# Minibinder swaps against a Pseudomonas DUF1652 domain-containing protein

Target sequence: MFLSALELRNIIESSFLPKRCQCTLTPELSMTIKVYSDRETDHLDLIKTGIDAKHLNGCREINELITELREDMQKRADVQPLHPDRKAL

Starting binder: SRMMEILEEVKEIVKKHGLEKNGVIHFFVVSAQEALEDAEGGGLEEYEHALRVLKNFEAALEAINIEEKARRELLEKVRKLIEIVRRKVEELRN

Computed backbone of the complex, before any changes:
């Protein structure tokens, strides 16, 4: 299935509601995903950078990314949350 | 198959509630169709992937802004699919 950049963003960002999720793309199709805390203003629960959006062109790849993000969120919930101005892993 | 029958019921519920043009629901219905078809032709890895897709779909249904009656009906079916696939994964691991 082929998706527009807007459709892809919508699917990813909707997966984390009610948490605010910001998905951005560079002109080089490098994607960054930030998931913000719903308890602490400007605090990140997750940041994922360097995602190659050129390879997010099918259901399998997109679902694998979503699963990875959900799992990373769980791991970070067991550890101190990231701050918005820290470099992501 | 029973999995594919339940997926058809999901599609019927989507249509019943006028959700055919909801892009998130559409994406996950297509994803579930593809994953379940692959699982029926495959083994453990394909069923594990299908389980992940269905859990993503469940999470999306819990999160998105849709009518509560539609949410409950869709979640009932998706959770039935999750249980069938989870049981198959456990069977294949043993």
């Amino acid at each position: 299935m082929f998706l527009s950049a807007l459709e892809l963003r919508n699917i990813i960002e909707s997966s984390f509601l009610p948490k605010r999720c910001q998905c951005t793309l560079t002109p080089e199709l490098s994607m960054t995903i930030k998931v913000y805390s719903d308890r602490e203003t400007d605090h990140l629960d997750l940041i994922k950078t360097g995602i190659d959006a050129k390879h997010l062109n099918g259901c399998r790849e997109i679902n694998e990314l979503i699963t990875e993000l959900r799992e990373d969120m769980q791991k970070r919930a067991d550890v101190q949350p990231l701050h918005p101005d820290r470099k992501a892993l | 198959s029973r999995m594919m029958e339940i997926l058809e019921e999901v599609k019927e519920i989507v249509k019943k509630h006028g959700l055919e043009k909801n892009g998130v629901i559409h994406f996950f219905v297509v994803s579930a169709q593809e994953a379940l078809e692959d699982a029926e032709g495959g083994g453990l890895e394909e069923y594990e992937h299908a389980l992940r897709v269905l859990k993503n779909f469940e999470a999306a249904l819990e999160a998105i802004n849709i009518e509560e009656k539609a949410r409950r009906e869709l979640l009932e079916k998706v959770r039935k699919l999750i249980e069938i696939v989870r049981r198959k994964v456990e069977e294949l691991r043993n």

All structures and binding changes were computed, not measured, and reflect a model's assessment of each mutant's interface.

## His26 to Gln, Phe27 to Met, Phe28 to Tyr

This mutant ranked far worse than the starting design. In the binder's helix 2, His26 had touched target Met1, Phe27 had packed against target Leu3, Ile11, Cys59, Ile62 and Asn63, and Phe28 against target Ile11 and Ile66. The mutant could not be placed reliably. Disturbing this largely hydrophobic patch was a plausible cause, though no single swap could be blamed.

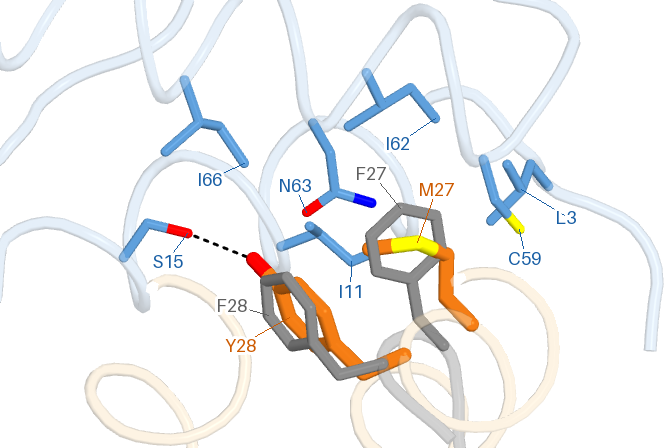
Phe27 to Met and Phe28 to Tyr near target Ile11, Ile62 and Ile66, with old side chains gray, new ones orange and target residues blue. Each close-up shows one of several predicted models, with close polar atoms joined by dashes; the text counts only contacts that most of the models share.

## Phe27 to Met, Asn56 to Asp

Predicted binding was far weaker, and the docking was uncertain. Binder Asn56, in helix 3, had hydrogen-bonded to target Asn63, Thr67 and Arg70 and packed against target Ile66. Aspartate lacks the amide's hydrogen-bond donor, and methionine lacks the broad ring of Phe27, so either loss may have mattered.

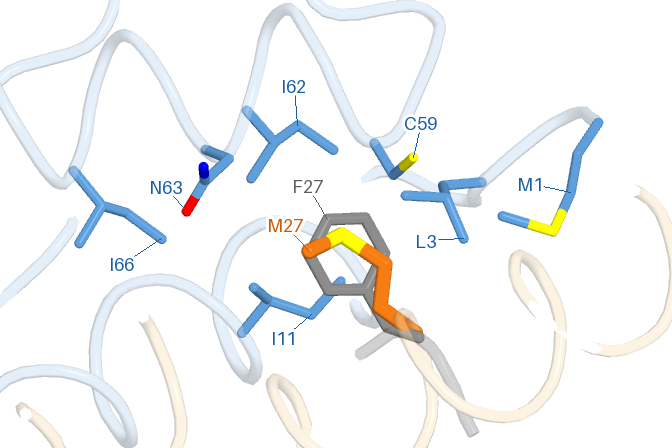
Phe27 to Met beside target Leu3, Ile11, Cys59 and Ile62.

## Val24 to Ala, Val30 to Ile, Arg52 to Phe

These swaps reduced predicted binding. In helix 2, Val24 had packed on target Ile11, which the smaller alanine only grazed. Ile30 lost valine's contact with target Met1 and just reached target Cys59. In helix 3, Phe52 kept arginine's packing on target Thr67 and removed a positive charge near target Arg60. Thinner packing may have outweighed any electrostatic relief.

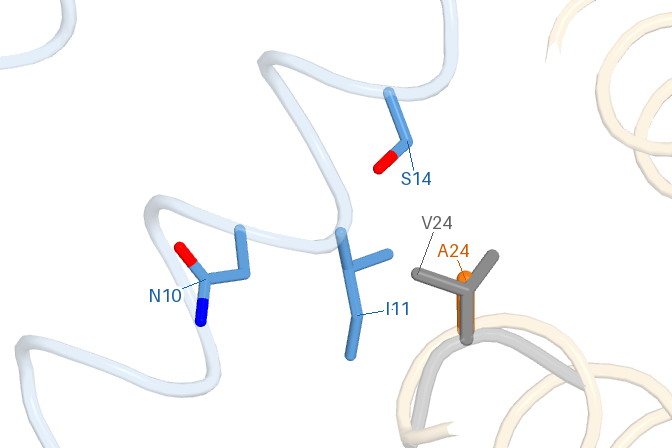
Val24 to Ala near target Asn10, Ile11 and Ser14.

## Phe27 to Tyr, Phe28 to Met, Arg52 to His

The mutant ranked far below the starting design. No dependable binding geometry emerged, so the new contacts were unknown. Both phenylalanines facing target Ile11 had changed, one gaining a polar hydroxyl and the other losing its ring, while His52 replaced the arginine lying on target Thr67.

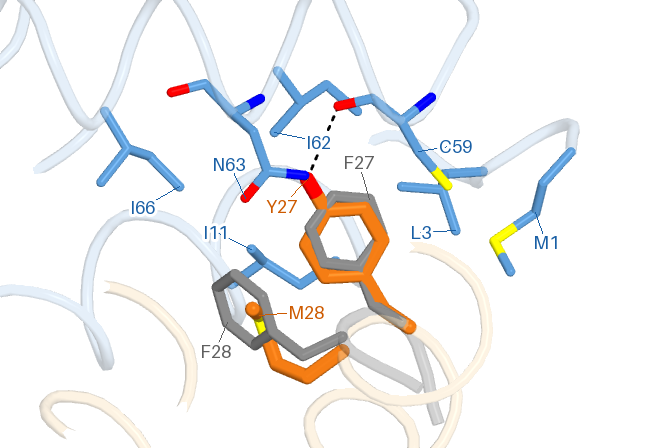
Phe27 to Tyr and Phe28 to Met near target Ile11, Ile62 and Ile66.

## Phe28 to Leu, Arg52 to Leu

Predicted binding was weaker. Leu28 lost the packing on target Ile11 and Ile66 and only brushed target Asn63. Leu52 lay against target Asn63, Glu64 and Thr67, and binder Glu34 settled onto target Cys59. These gains apparently did not make up for the missing ring.

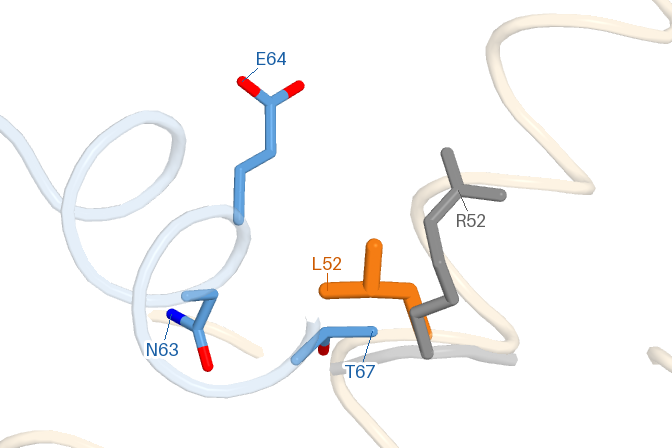
Arg52 to Leu beside target Asn63, Glu64 and Thr67.

## Lys55 to Arg, Ala63 to Leu

This pair of helix 3 swaps ranked worse. Arg55, like the lysine, hardly reached target Arg70, and Leu63, like the alanine, packed on Leu17 in a target loop. Binder Phe28, however, lost target Ile11, suggesting that the added bulk had nudged the interface.

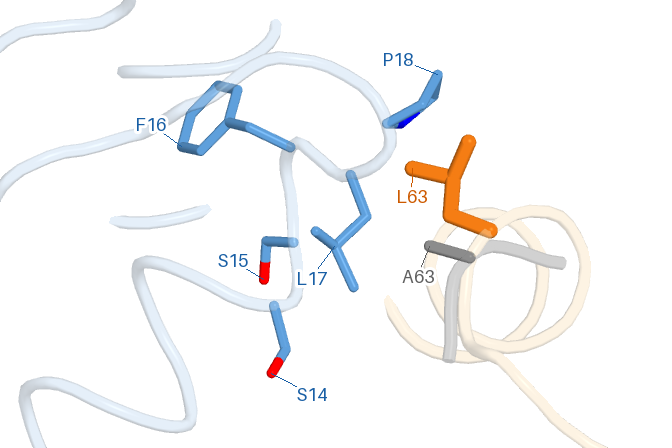
Ala63 to Leu near target Phe16, Leu17 and Pro18.

## Glu8 to Gln, Lys69 to Glu

Predicted binding was essentially unchanged, and the swaps were not kept. Neither position, in binder helices 1 and 4 respectively, touched the target consistently before or after, which probably explained why altering their charges mattered little.

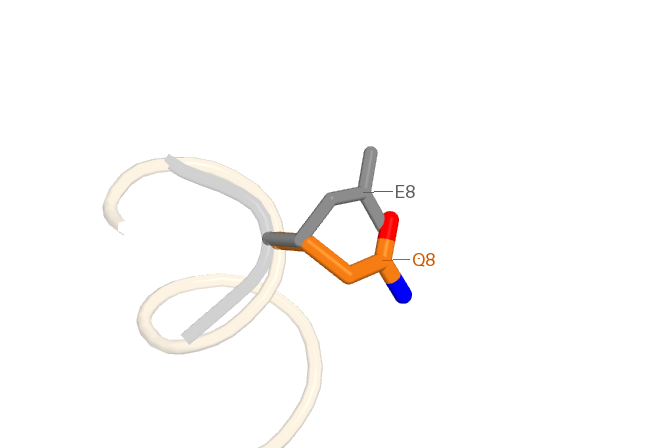
Glu8 to Gln, with no target residue close enough to be drawn.

## Phe27 to Tyr, Asn56 to Pro

The mutant ranked worse. Tyr27 kept most of phenylalanine's contacts and hydrogen-bonded to target Asn63, but lost target Leu3. Proline, which tends to disrupt helices, gave up the hydrogen bonds of Asn56 and lay on target Ser14 and Ser15 instead. The binder shifted, gaining contacts with target Glu7 while Phe28 left target Ile66, Ser31 left target Cys59 and His49 left target Arg60. It also brought Arg52 near the like-charged target Arg70.

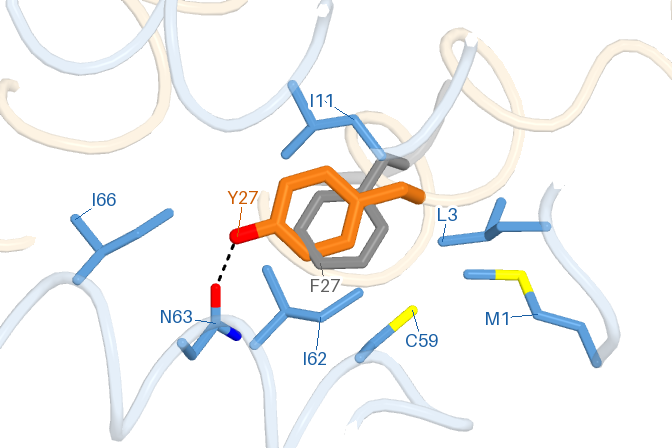
Phe27 to Tyr beside target Ile11, Cys59, Ile62 and Asn63.

## Phe28 to Leu, Lys55 to Ala

Predicted binding was reduced. Neither new side chain held a lasting target contact. Since Lys55 had only skimmed target Arg70, the likelier cause was leucine's failure, once more, to reach target Ile11 and Ile66.

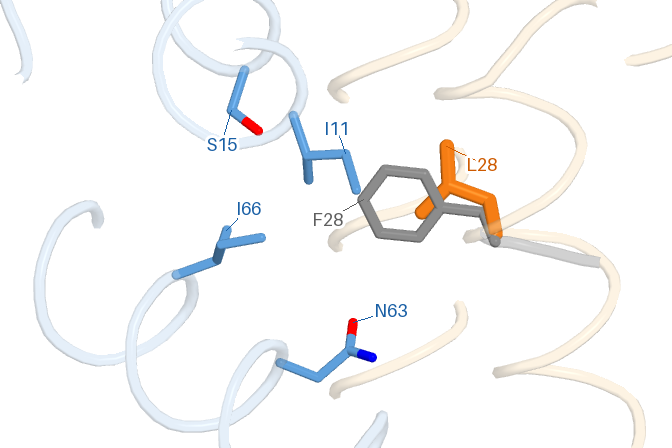
Phe28 to Leu near target Ile11 and Ile66.

## Phe27 to Ser, Val30 to Ile

Predicted binding fell sharply, leaving no trustworthy arrangement of the complex. A small, polar serine probably could not fill the hydrophobic space Phe27 had occupied. Ile30, replacing the valine on target Met1, may also have contributed.

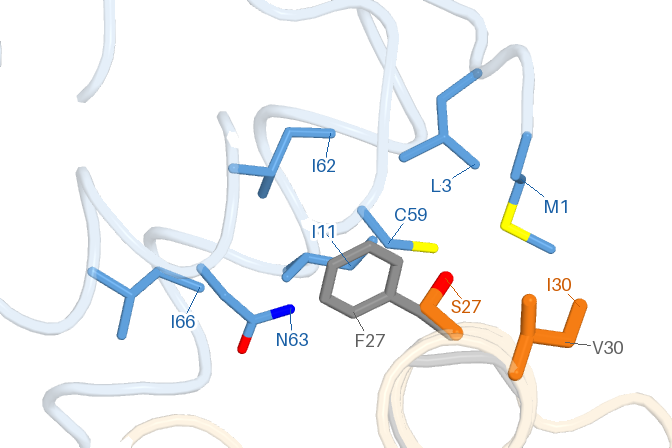
Phe27 to Ser and Val30 to Ile, overlaid on the earlier design's pose, near target Met1, Leu3, Ile11 and Cys59.

## Val53 to Gln, Ile64 to Gln

These two glutamines ranked worse. Gln53, in helix 3, still packed on target Asn63, and Gln64, in a binder loop, remained at the fringe of target Ser14. Binder Val24 and Glu34 gained packing, and Arg52 formed a salt bridge with target Glu64. The contacts did not explain the decline.

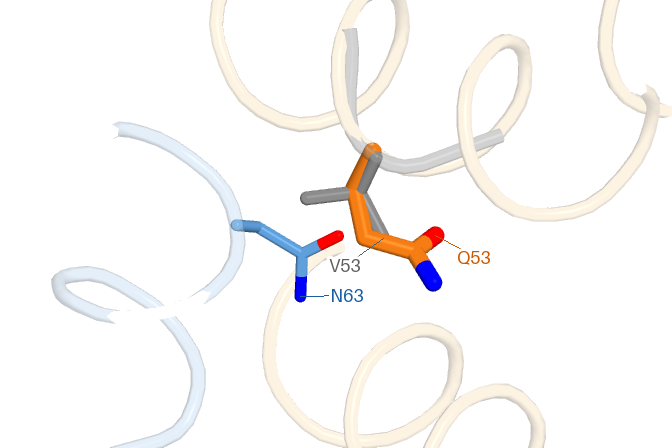
Val53 to Gln beside target Asn63.

## Phe27 to Met, Phe28 to Tyr, His49 to Phe

The result was much weaker predicted binding. Met27 retained target Ile11, Cys59 and Ile62 but lost Leu3 and Asn63, while Tyr28 made only glancing contacts. In helix 3, Phe49 kept histidine's packing on target Arg60 and added target Asn63. Looser packing by helix 2 was a possible cause.

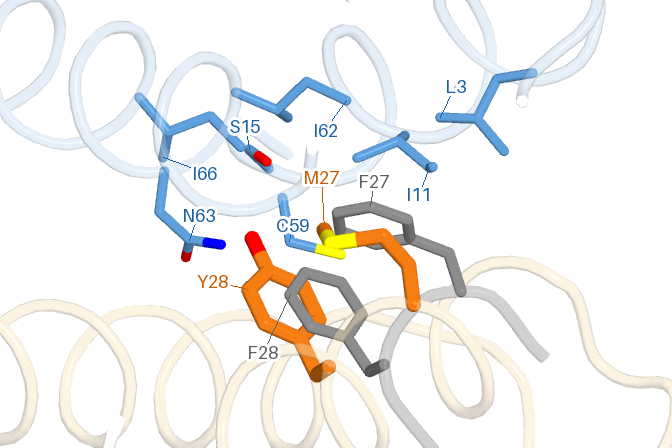
Phe27 to Met and Phe28 to Tyr near target Leu3, Ile11, Ile62 and Ile66.

## Ser31 to Met, Glu34 to Met, Lys55 to Glu

This mutant ranked far worse, and its placement was unresolved. Ser31, in helix 2, had packed on target Cys59 and hydrogen-bonded to target Asn63. Glu34 had been only marginally in touch with target Cys59 and Arg60, as had Lys55 with target Arg70. Methionine may have been too large for the close approach at position 31.

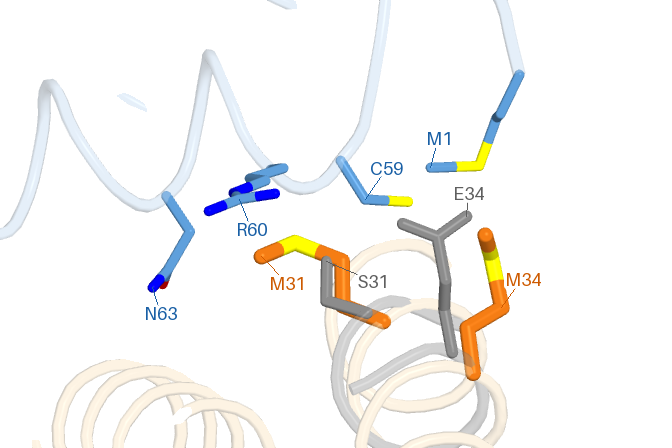
Ser31 to Met and Glu34 to Met near target Cys59, Arg60 and Asn63.

## Phe28 to Tyr, Arg52 to Tyr

The ranking stayed about level, so the starting design remained the best design so far. Tyr28 touched target Ile11 and Ile66 more lightly than phenylalanine had. Tyr52 kept target Thr67 without placing a positive charge near target Arg60, and binder Glu34 gained target Cys59. Either both tyrosines were tolerated or their effects offset each other.

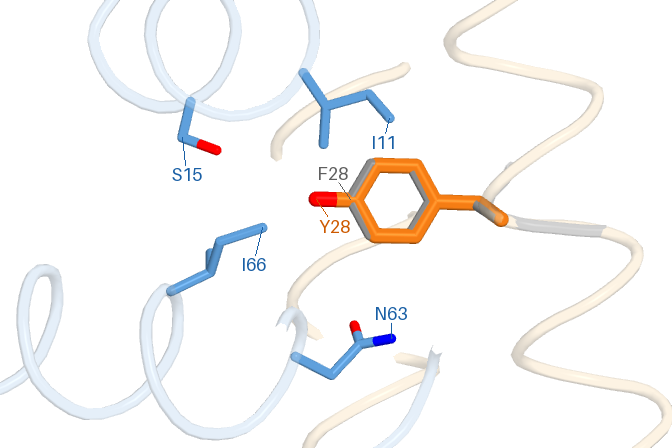
Phe28 to Tyr near target Ile11, Ser15, Asn63 and Ile66.

## Ser31 to Gly, Val53 to Ala, Ala59 to Glu

Predicted binding improved, and this mutant became the best design so far. Gly31 gave up the hydrogen bond to target Asn63 and only grazed target Cys59, while Ala53 still packed on target Asn63. In helix 3, Glu59 packed against target Arg70, which alanine had scarcely reached. Binder Val24 gained target Ser14, and His49 gained packing and a hydrogen bond with target Glu64. The smaller side chains may have let the helices settle closer, though no swap was tested alone.

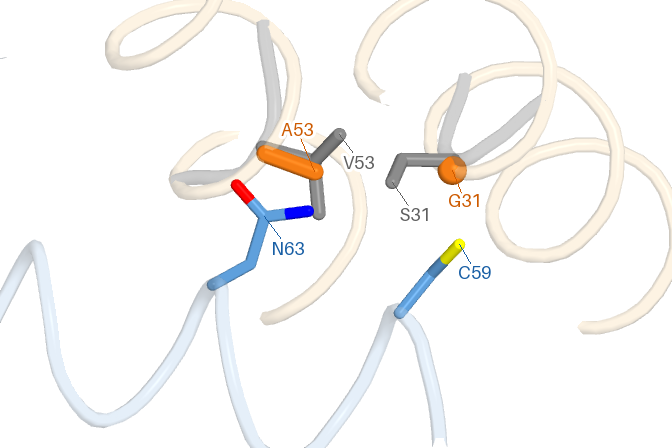
Ser31 to Gly and Val53 to Ala beside target Cys59 and Asn63.

## Glu59 to Arg, Ala60 to Val

Made on top of Gly31 and Ala53, these swaps gave stronger predicted binding than the best design so far and were kept. Val60, in helix 3, packed on target Ser15, where alanine had made no consistent contact. Arg59 still packed on target Arg70 despite their like charges, suggesting that reach mattered more there than charge. Binder Val24 gained target Asn10, while His26 lost target Met1 and Phe27 lost target Asn63. The new packing may have driven the gain, but the two swaps were not separated.

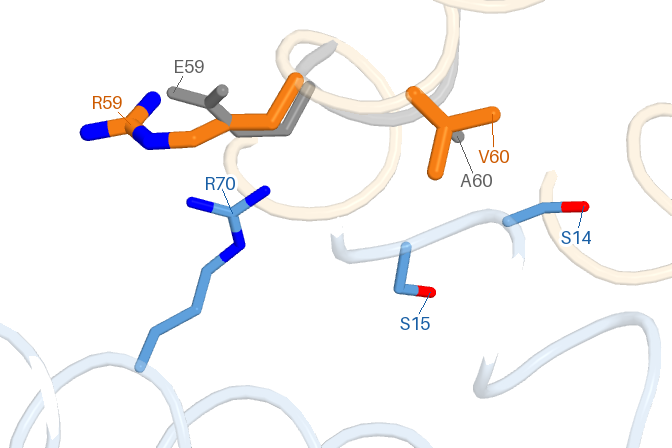
Glu59 to Arg and Ala60 to Val near target Ser14, Ser15 and Arg70.

## The final design

Best design overall: SRMMEILEEVKEIVKKHGLEKNGVIHFFVVGAQEALEDAEGGGLEEYEHALRALKNFERVLEAINIEEKARRELLEKVRKLIEIVRRKVEELRN

This design ranked far better than the start, with a confidently predicted interface. It carried four swaps: Ser31 to Gly, Val53 to Ala, Ala59 to Arg and Ala60 to Val.

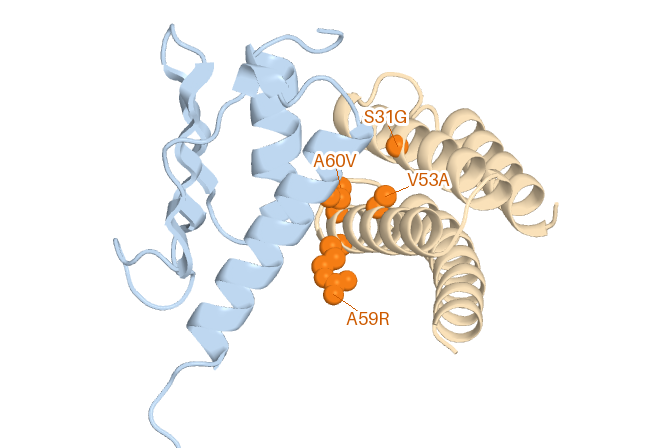
The final complex, with the target pale blue, the binder pale orange and side chains that differ from the start as orange spheres.

## What this target wants from a binder

The predictions favored aromatic rings against the target's hydrophobic patch: binder Phe27 on target Leu3, Ile11, Cys59 and Ile62, and Phe28 on target Ile11 and Ile66. Every mutant that replaced Phe27 ranked lower, although each carried other swaps. At position 28, mutants with leucine or methionine ranked lower, and tyrosine broke even in just one combination. Binder Val24, Val30 and Ala63 supplied smaller hydrophobic contacts around the rings.

On the polar side, the predictions favored keeping the Asn56 amide, hydrogen-bonded to target Asn63 and Thr67. In the final model, binder Glu45 paired with target Arg60, while His49 hydrogen-bonded to target Glu64 and Arg52 formed a salt bridge with it.

The gains came with small residues at binder positions 31 and 53, a long side chain at 59 against target Arg70, and valine at 60 against target Ser15. Because swaps came in groups, these preferences remained inferences. The predictions argued against losing either ring, putting aspartate or proline at 56, or adding bulk at 31, 53 or 63.